# Shaping a minibinder against a tyrosine phosphatase domain

An arginine closes the signature phosphate-binding loop of this target, a tyrosine specific protein phosphatases domain-containing protein. A 73-residue minibinder started with the end of its first helix beside that arginine, while its other interface residues spread over a neighboring hydrophobic surface edged with charges.

Target sequence: MKNFRDLGGNKTEDGRTVKKGLFYRSAKLSNLSENDIKILKELNIKYIFDYRSDEEARKHPSTIISNIKNIRIPAMRELEESGGSFGSIEDMIDGLFEKDGAFNMLNNSYYNLPINNPSYKKLVELIRDYSNLPILNHCTAGKDRTGVGSAIILMILGVSRENIMKDYLKSNDFADKEIERFIEYKPKFKDIPKENLKYIFGVNEEYMKTAFRRIDEEYISVEAYLYGEFNLNKEEIRKLRNQYLE

Starting binder: MRSYDGLRFDSLEELLEFLDDLVELLEDFGFFFKDFGSFRETLTDLPEGSLAFYSKNIRFYRDEDGRFSIRRR

Folding the sequences together gives this model.
Amino acid sequence: MKNFRDLGGNKTEDGRTVKKGLFYRSAKLSNLSENDIKILKELNIKYIFDYRSDEEARKHPSTIISNIKNIRIPAMRELEESGGSFGSIEDMIDGLFEKDGAFNMLNNSYYNLPINNPSYKKLVELIRDYSNLPILNHCTAGKDRTGVGSAIILMILGVSRENIMKDYLKSNDFADKEIERFIEYKPKFKDIPKENLKYIFGVNEEYMKTAFRRIDEEYISVEAYLYGEFNLNKEEIRKLRNQYLE
Amino acid sequence: MRSYDGLRFDSLEELLEFLDDLVELLEDFGFFFKDFGSFRETLTDLPEGSLAFYSKNIRFYRDEDGRFSIRRR
Repeated sequence: MKNFRDLGGNKTEDGRTVKKGLFYRSAKLSNLSENDIKILKELNIKYIFDYRSDEEARKHPSTIISNIKNIRIPAMRELEESGGSFGSIEDMIDGLFEKDGAFNMLNNSYYNLPINNPSYKKLVELIRDYSNLPILNHCTAGKDRTGVGSAIILMILGVSRENIMKDYLKSNDFADKEIERFIEYKPKFKDIPKENLKYIFGVNEEYMKTAFRRIDEEYISVEAYLYGEFNLNKEEIRKLRNQYLE
Repeated sequence: MRSYDGLRFDSLEELLEFLDDLVELLEDFGFFFKDFGSFRETLTDLPEGSLAFYSKNIRFYRDEDGRFSIRRR
């Protein structure tokens, strides 16, 4: 399982630590080995939450695992109806040859993710009930849509933005190997500027900062964000923290 | 950005394979391109020795030997 990890162990601002064994993240769960299936069963995963589009899921169907509930709600949704997610294919190709073109493409995709998003609203609804845990959240690469979803979980639990960023940047640990494997399989991509491949296959702190800036534009505080988007008041957050922190 | 010697392809099939792979790659990160099908068809009909402009900065050139290149302006 690529980009797989436990969100547990993250320190909170109030001096506690997120419990291990409750919140997992990964890349897509297609073509899992028998060992991968065994790991997921041993972790007692209750829910797999998939941020991928219908097309992504059709191309790379998730391995079905008995007794694990699967829910998929695309995190990149109707905002694309106006062409807001990306322009024409020609503009994308142009961006790949520009010094910062791929950066801008990825960075702009984070702007709308944290606001009025039915996918993250459902994710938060599930985690309010301890009987739904452990939960694994994923997209295809497990870095962007999953990165924002994991950041929302950690915000609810009181992890600082600095520590959320530190966890997010762990998705870079395998980026160079993924690029090397992709170029080996698709040699024409070696002629794309390496910096643009790094922007695509890795994560950049500016991407997550773009999501944070959008939250700050809409809400005066993290508490206001969590209430406005997810209907979590202070008392509910306190209960979740007492239950999910140690 | 300055001119660069862009990607070269020995055939239309090789060019389309690259573009299909690029679209597939970006779809793995949640992007999608509704106009890609019609764009592919435009490249199929590109005459030898001609240029096609599909953005301000990118040209698709088919040489007199039937080879393709993606070039910057």

All structures and binding outcomes described here were predicted by computer, and none was measured. Each design was made from the running best and compared with it, beginning with the starting binder.

## Gly30 to Ile and Phe33 to Leu

Both replacements fell in the loop after the binder's first helix. Gly30 grazed the target's Glu56, Met76 and Arg145, while Phe33 rested against its Phe86, Ile89 and Met92.

Predicted binding was far weaker, and the pair was dropped. No reliable bound arrangement emerged. The loop may have needed glycine's flexibility, the aromatic ring or both.

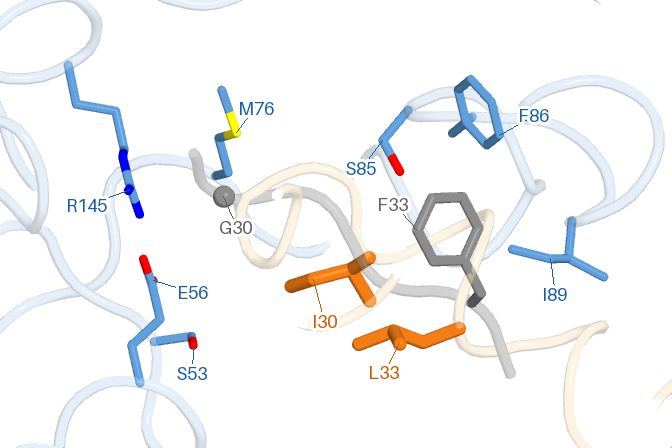
Gly30 to Ile and Phe33 to Leu, overlaid on the earlier pose near target Met76, Phe86 and Arg145, with old side chains gray, new ones orange and target residues blue. Each close-up shows one of several predicted models, with close polar atoms joined by dashes; the discussion ignores those that don't recur across predictions.

## Phe32 to Lys

In the same binder loop, Phe32 only brushed the target's Glu80. With lysine there, the design came out ahead in the prediction and became the running best.

Lys32 formed a salt bridge with target Glu55 and lay against Phe86. Elsewhere, binder Phe18 reached target Leu96. A flexible, positive side chain probably suited this acidic neighborhood better than an underused ring.

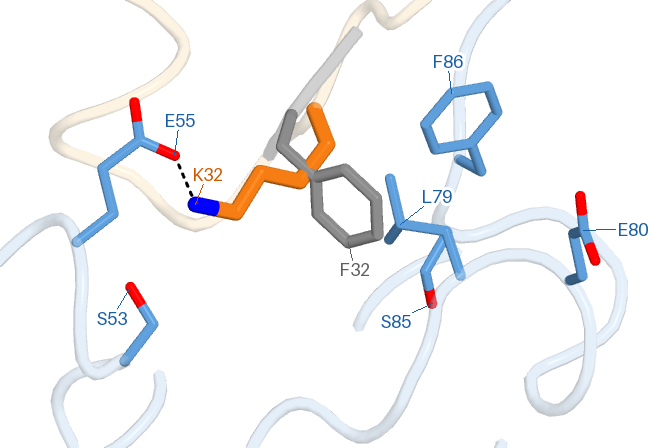
Phe32 to Lys, with target Glu55, Glu80 and Phe86.

## Phe9 to Tyr, Phe29 to Trp and Phe31 to Gln

Binder Phe9, on the first strand, touched target Lys188. Phe29 ended the first helix among the target's Ala141, Lys143, Ile200 and Phe201, and loop residue Phe31 met its Met105, Leu106 and Ser109.

With all three replaced, predicted affinity fell sharply, and none was kept. The binder could not be placed reliably. Crowding by tryptophan or lost hydrophobic contact at position 31 could have contributed, but the effects were inseparable.

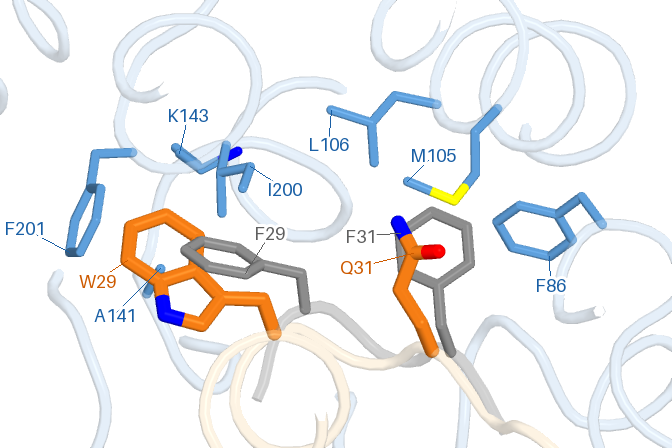
Phe29 to Trp and Phe31 to Gln, with target Met105, Leu106, Lys143 and Phe201.

## Phe29 to Arg

Binder Phe29, still beside target Ala141, Lys143, Ile200 and Phe201, was next replaced alone. Predicted affinity rose, and Arg29 joined Lys32 in the running best.

The arginine formed a salt bridge with target Asp144, hydrogen-bonded to the backbone of Ile200 and Gly202, and lay along Leu106 and Lys143. These interactions apparently outweighed the nearby positive charge of Lys143 and the loss of salt bridges elsewhere, including that of binder Lys32 with target Glu55. Arginine offered a hydrocarbon stem plus a tip able to engage polar groups that phenylalanine could not.

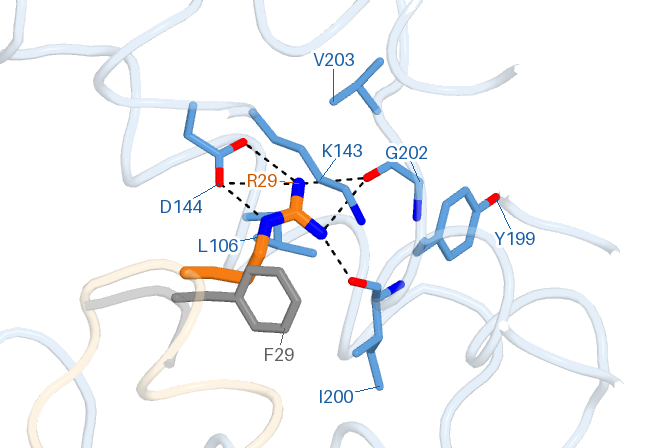
Phe29 to Arg, with target Lys143, Asp144, Ile200 and Gly202.

## Met1 to Lys, Asp28 to Ile and Phe31 to Trp

The binder's terminal Met1 hardly reached target Asp191. Asp28, in the first helix, touched target Thr140 and hydrogen-bonded through its backbone to Ala141 and Arg145. Binder Phe31 sat against target Phe86, Met105, Leu106 and Ser109.

This design came out behind in the prediction and was set aside. Lys1 found no lasting partner, and Ile28 kept Thr140 but lost the hydrogen bonds. Trp31 engaged target Ser85 through Gly87 and Met105, leaving Leu106 and Ser109. The larger ring may have fitted poorly, though no single replacement could be blamed.

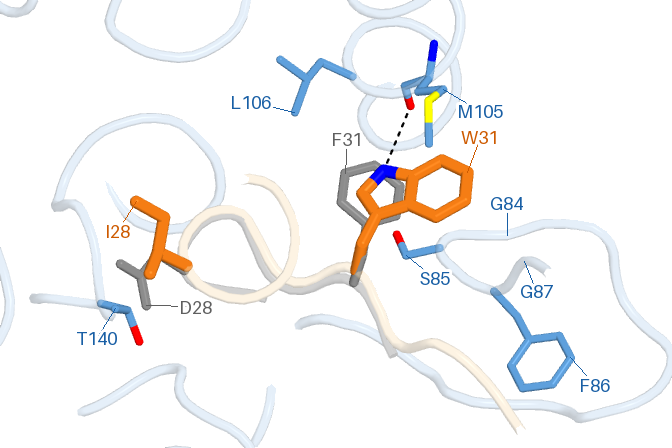
Phe31 to Trp and Asp28 to Ile, with target Phe86, Met105, Leu106 and Thr140.

## Phe39 to Gly

On the binder's second helix, Phe39 covered target Ile89 and Ile93. Predicted binding was weaker with glycine, so phenylalanine stayed.

Gly39 made no consistent contact, and gains elsewhere, such as binder Leu19 meeting target Ile93, did not compensate. Removing the ring probably cost hydrophobic burial, and glycine may also have loosened the helix.

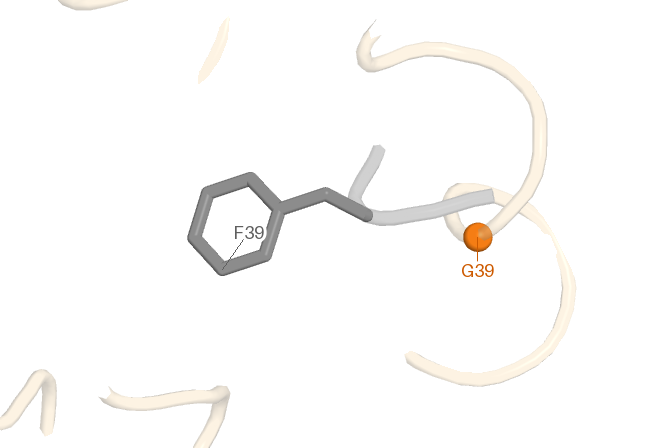
Phe39 to Gly, with the earlier binder overlaid on the new pose and no target residue near enough to show.

## Phe31 to His and Lys34 to Ser

Within the binder loop, Phe31 contacted target Phe86, Met105, Leu106 and Ser109, whereas Lys34 skimmed the target's Gly83 and Ser85. The two replacements left predicted affinity about level, and the running best stood.

His31 retained Met105 and Leu106, while Ser34 had no stable partner. Binder Glu24 took over from Glu27 in pairing with target Lys59. Histidine's flat ring may have preserved enough of phenylalanine's fit.

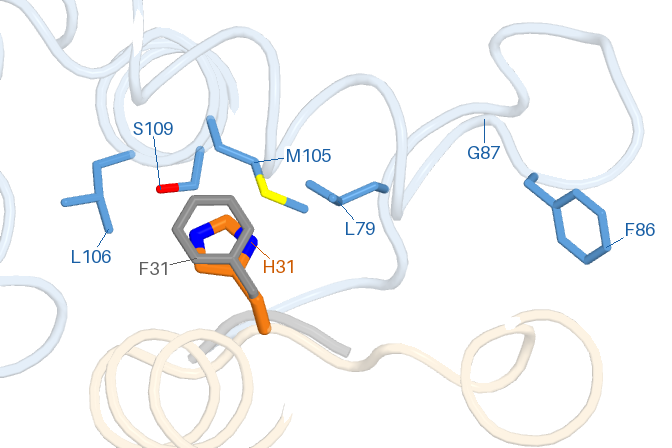
Phe31 to His, with target Phe86, Met105, Leu106 and Ser109.

## Asp21 to Glu, Arg29 to Glu and Lys34 to Asp

In the binder's first helix, Asp21 paired with target Lys186 and touched Phe189, while Arg29 held the target's Asp144 and the backbone of Ile200 and Gly202. Binder Lys34 lay at the fringe, by target Gly83 and Ser85.

The design came out far behind in the prediction and was discarded. Glu21 touched Lys186 without a salt bridge, and Asp34 remained peripheral. Glu29 paired with target Lys143, but sat near the negative Asp144 and lacked arginine's hydrogen bonds. That charge reversal was a plausible cause, although it was not tested alone.

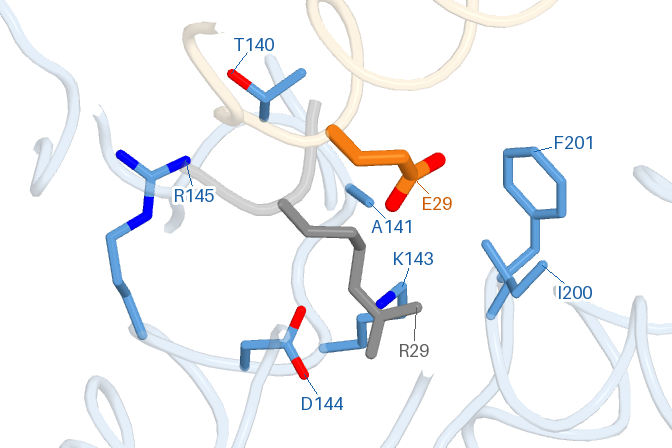
Arg29 to Glu, with target Lys143, Asp144, Ile200 and Phe201.

## Asp5 to Gln and Gly6 to Ser

Neither Asp5 nor Gly6, on the binder's first strand, had a persistent target contact. Replacing both made predicted binding stronger, and the pair entered the running best.

Gln5 lay against target Phe97 and hydrogen-bonded to its backbone, while Ser6 brushed the same residue. Binder Leu7 also gained target Leu96. Glutamine's reach and donor amide offered a likely explanation, but serine may have helped by steadying the strand.

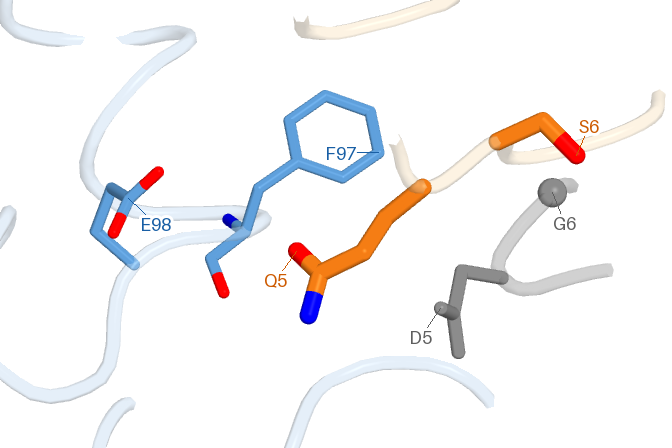
Asp5 to Gln and Gly6 to Ser, with target Phe97 and Glu98.

## Arg8 to Asp and Tyr54 to Asn

Binder Arg8, on the first strand, hydrogen-bonded through its backbone to target Lys188. Tyr54, on the second, leaned on the target's Ile89 and Glu90. Predicted affinity hardly moved, and this design was not adopted.

Asp8 kept the backbone bond, which needed no particular side chain. Asn54 lost touch with the target, but binder Phe53 met target Glu90 and Ile93, perhaps offsetting the loss.

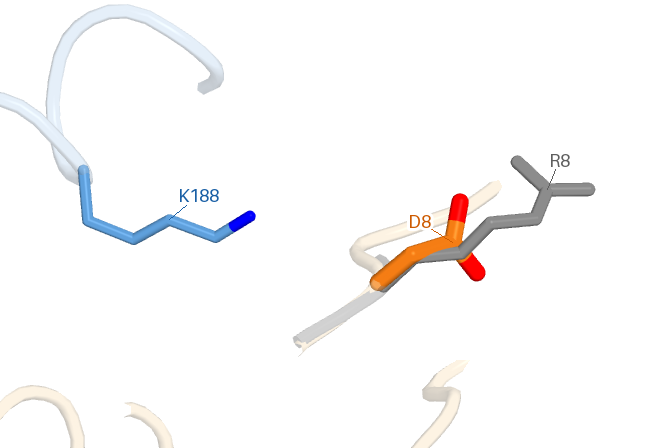
Arg8 to Asp, with target Lys188.

## Leu51 to Tyr

Leu51, on the binder's second strand, had no regular partner on the target. Tyrosine came out about even in the prediction, so leucine remained.

Tyr51 also stayed clear of the target, which probably explained the indifference, despite some shifting contacts elsewhere.

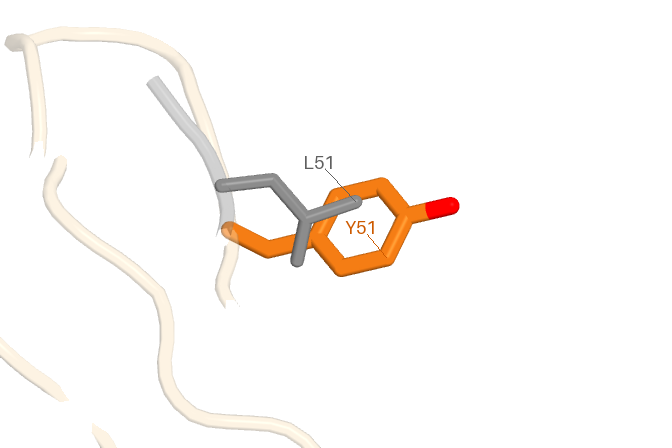
Leu51 to Tyr, with no target residue close enough to show.

## Asp28 to Leu

Binder Asp28 touched target Thr140, and its backbone hydrogen-bonded to Arg145. With leucine, predicted binding was essentially unchanged, and the running best was retained.

Leu28 kept Thr140 without the hydrogen bond. The negative charge thus seemed dispensable here, while a hydrophobic side chain brought no evident advantage.

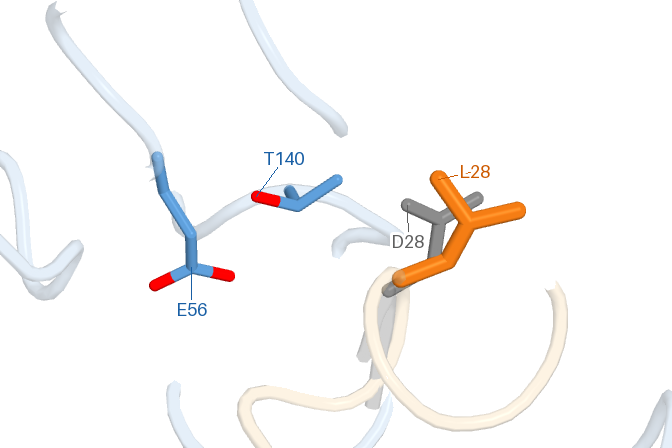
Asp28 to Leu, with target Glu56 and Thr140.

## Arg72 to Tyr

On the binder's last strand, Arg72 formed salt bridges with target Asp94 and Glu98 and rested on Phe97. Predicted affinity held roughly steady with tyrosine, which was not carried forward.

Tyr72 hydrogen-bonded to Asp94 and lay against both it and Phe97. Its ring and hydroxyl apparently made a fair exchange for the charge pairing.

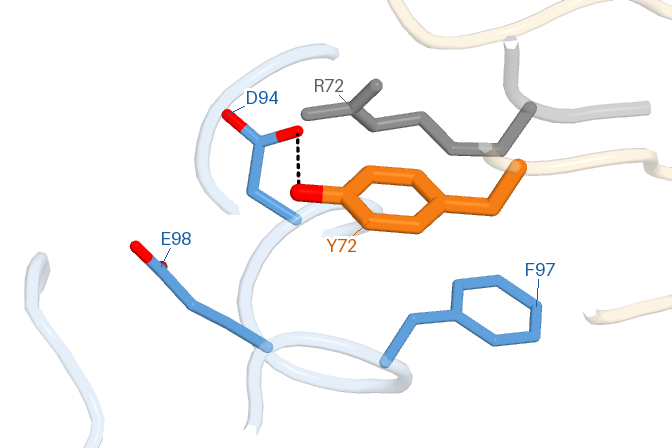
Arg72 to Tyr, with target Asp94, Phe97 and Glu98.

## Leu7 to Ile, Arg8 to Asp and Tyr54 to Asn

Leu7, on the binder's first strand, touched target Leu96, Phe97, Asp191 and Ile192. Binder Arg8 still bonded to target Lys188, and Tyr54 still met the target's Ile89 and Glu90. Together, the replacements raised predicted affinity, giving a new running best.

Ile7 kept Phe97 and Asp191, Asp8 kept its backbone bond, and Asn54 had no lasting contact. Binder Glu14, Leu19 and Asp28 gained interactions with target Lys188, Ile93 and Ala141, respectively.

Because the other two replacements had been neutral on the same background, Ile7 appeared to make the difference, at least in their company. Its own contacts did not explain why, though isoleucine's preference for strands may have helped seat the binder.

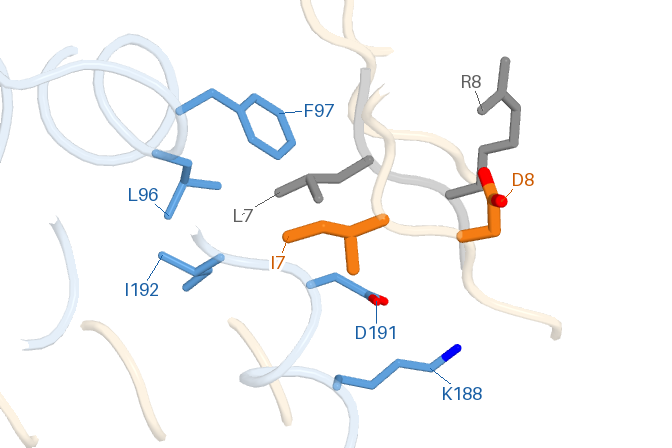
Leu7 to Ile and Arg8 to Asp, with target Leu96, Phe97, Lys188 and Asp191.

## Lys56 to His

From a binder loop, Lys56 formed a salt bridge with target Asp100 and a backbone hydrogen bond to Asp94. Predicted affinity fell with histidine, so lysine was kept.

His56 held neither interaction. Shorter and mostly uncharged, it was probably a poor partner for this acidic edge.

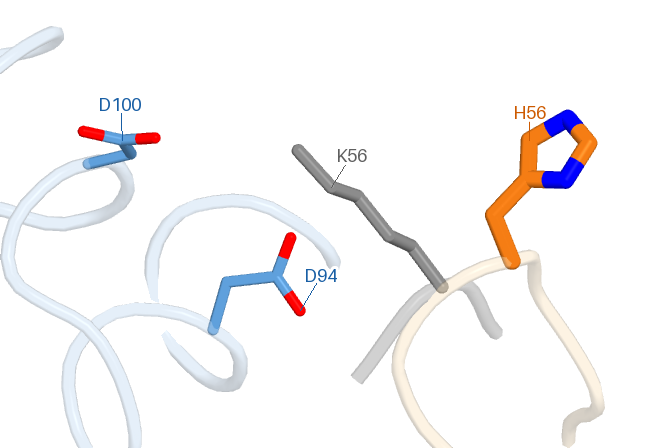
Lys56 to His, with target Asp94 and Asp100.

## The overall best design

The best design combined Asp5 to Gln, Gly6 to Ser, Leu7 to Ile, Arg8 to Asp, Phe29 to Arg, Phe32 to Lys and Tyr54 to Asn. Its predicted binding was far stronger than the starting binder's, with a confidently modelled interface.

Final binder: MRSYQSIDFDSLEELLEFLDDLVELLEDRGFKFKDFGSFRETLTDLPEGSLAFNSKNIRFYRDEDGRFSIRRR

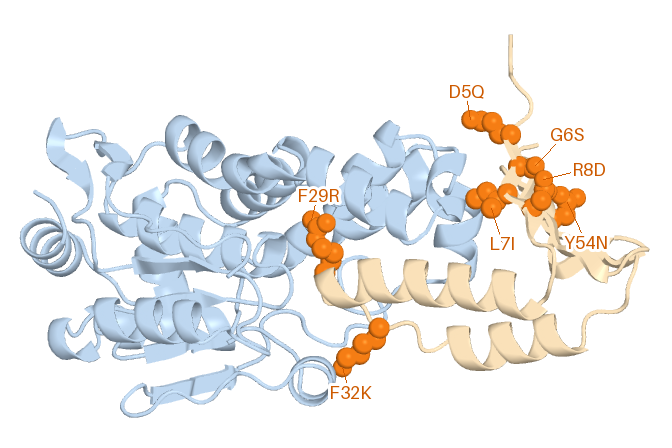
The final complex, with the target pale blue, the binder pale orange and side chains that differ from the start as orange spheres.

## What this target wants from a binder

The predictions favored a hydrophobic center. Binder Phe18, Leu22, Leu25 and Leu26 covered a target surface including Met92, Leu96, Phe189 and Phe201, although they were never varied. Binder Phe31 met target Met105 and Leu106, Phe33 met Ile89 and Met92, and Phe39 met Ile89 and Ile93.

Around that center, they favored long positive side chains facing target acids: Arg29 at Asp144, Lys56 at Asp100, and Lys32, whose final partner was Glu78. Along target Phe97, they preferred binder Gln5 with Ser6, and Ile7 when accompanied by Asp8 and Asn54. Binder positions 28, 51 and 72 each tolerated the single replacement tried.

The clearest things to avoid were glycine at binder position 39 and histidine at 56. Glutamate or tryptophan at 29, glutamine or tryptophan at 31, and Ile30 with Leu33 also appeared in designs with weaker predicted binding, but only in combinations, so their individual costs remained uncertain.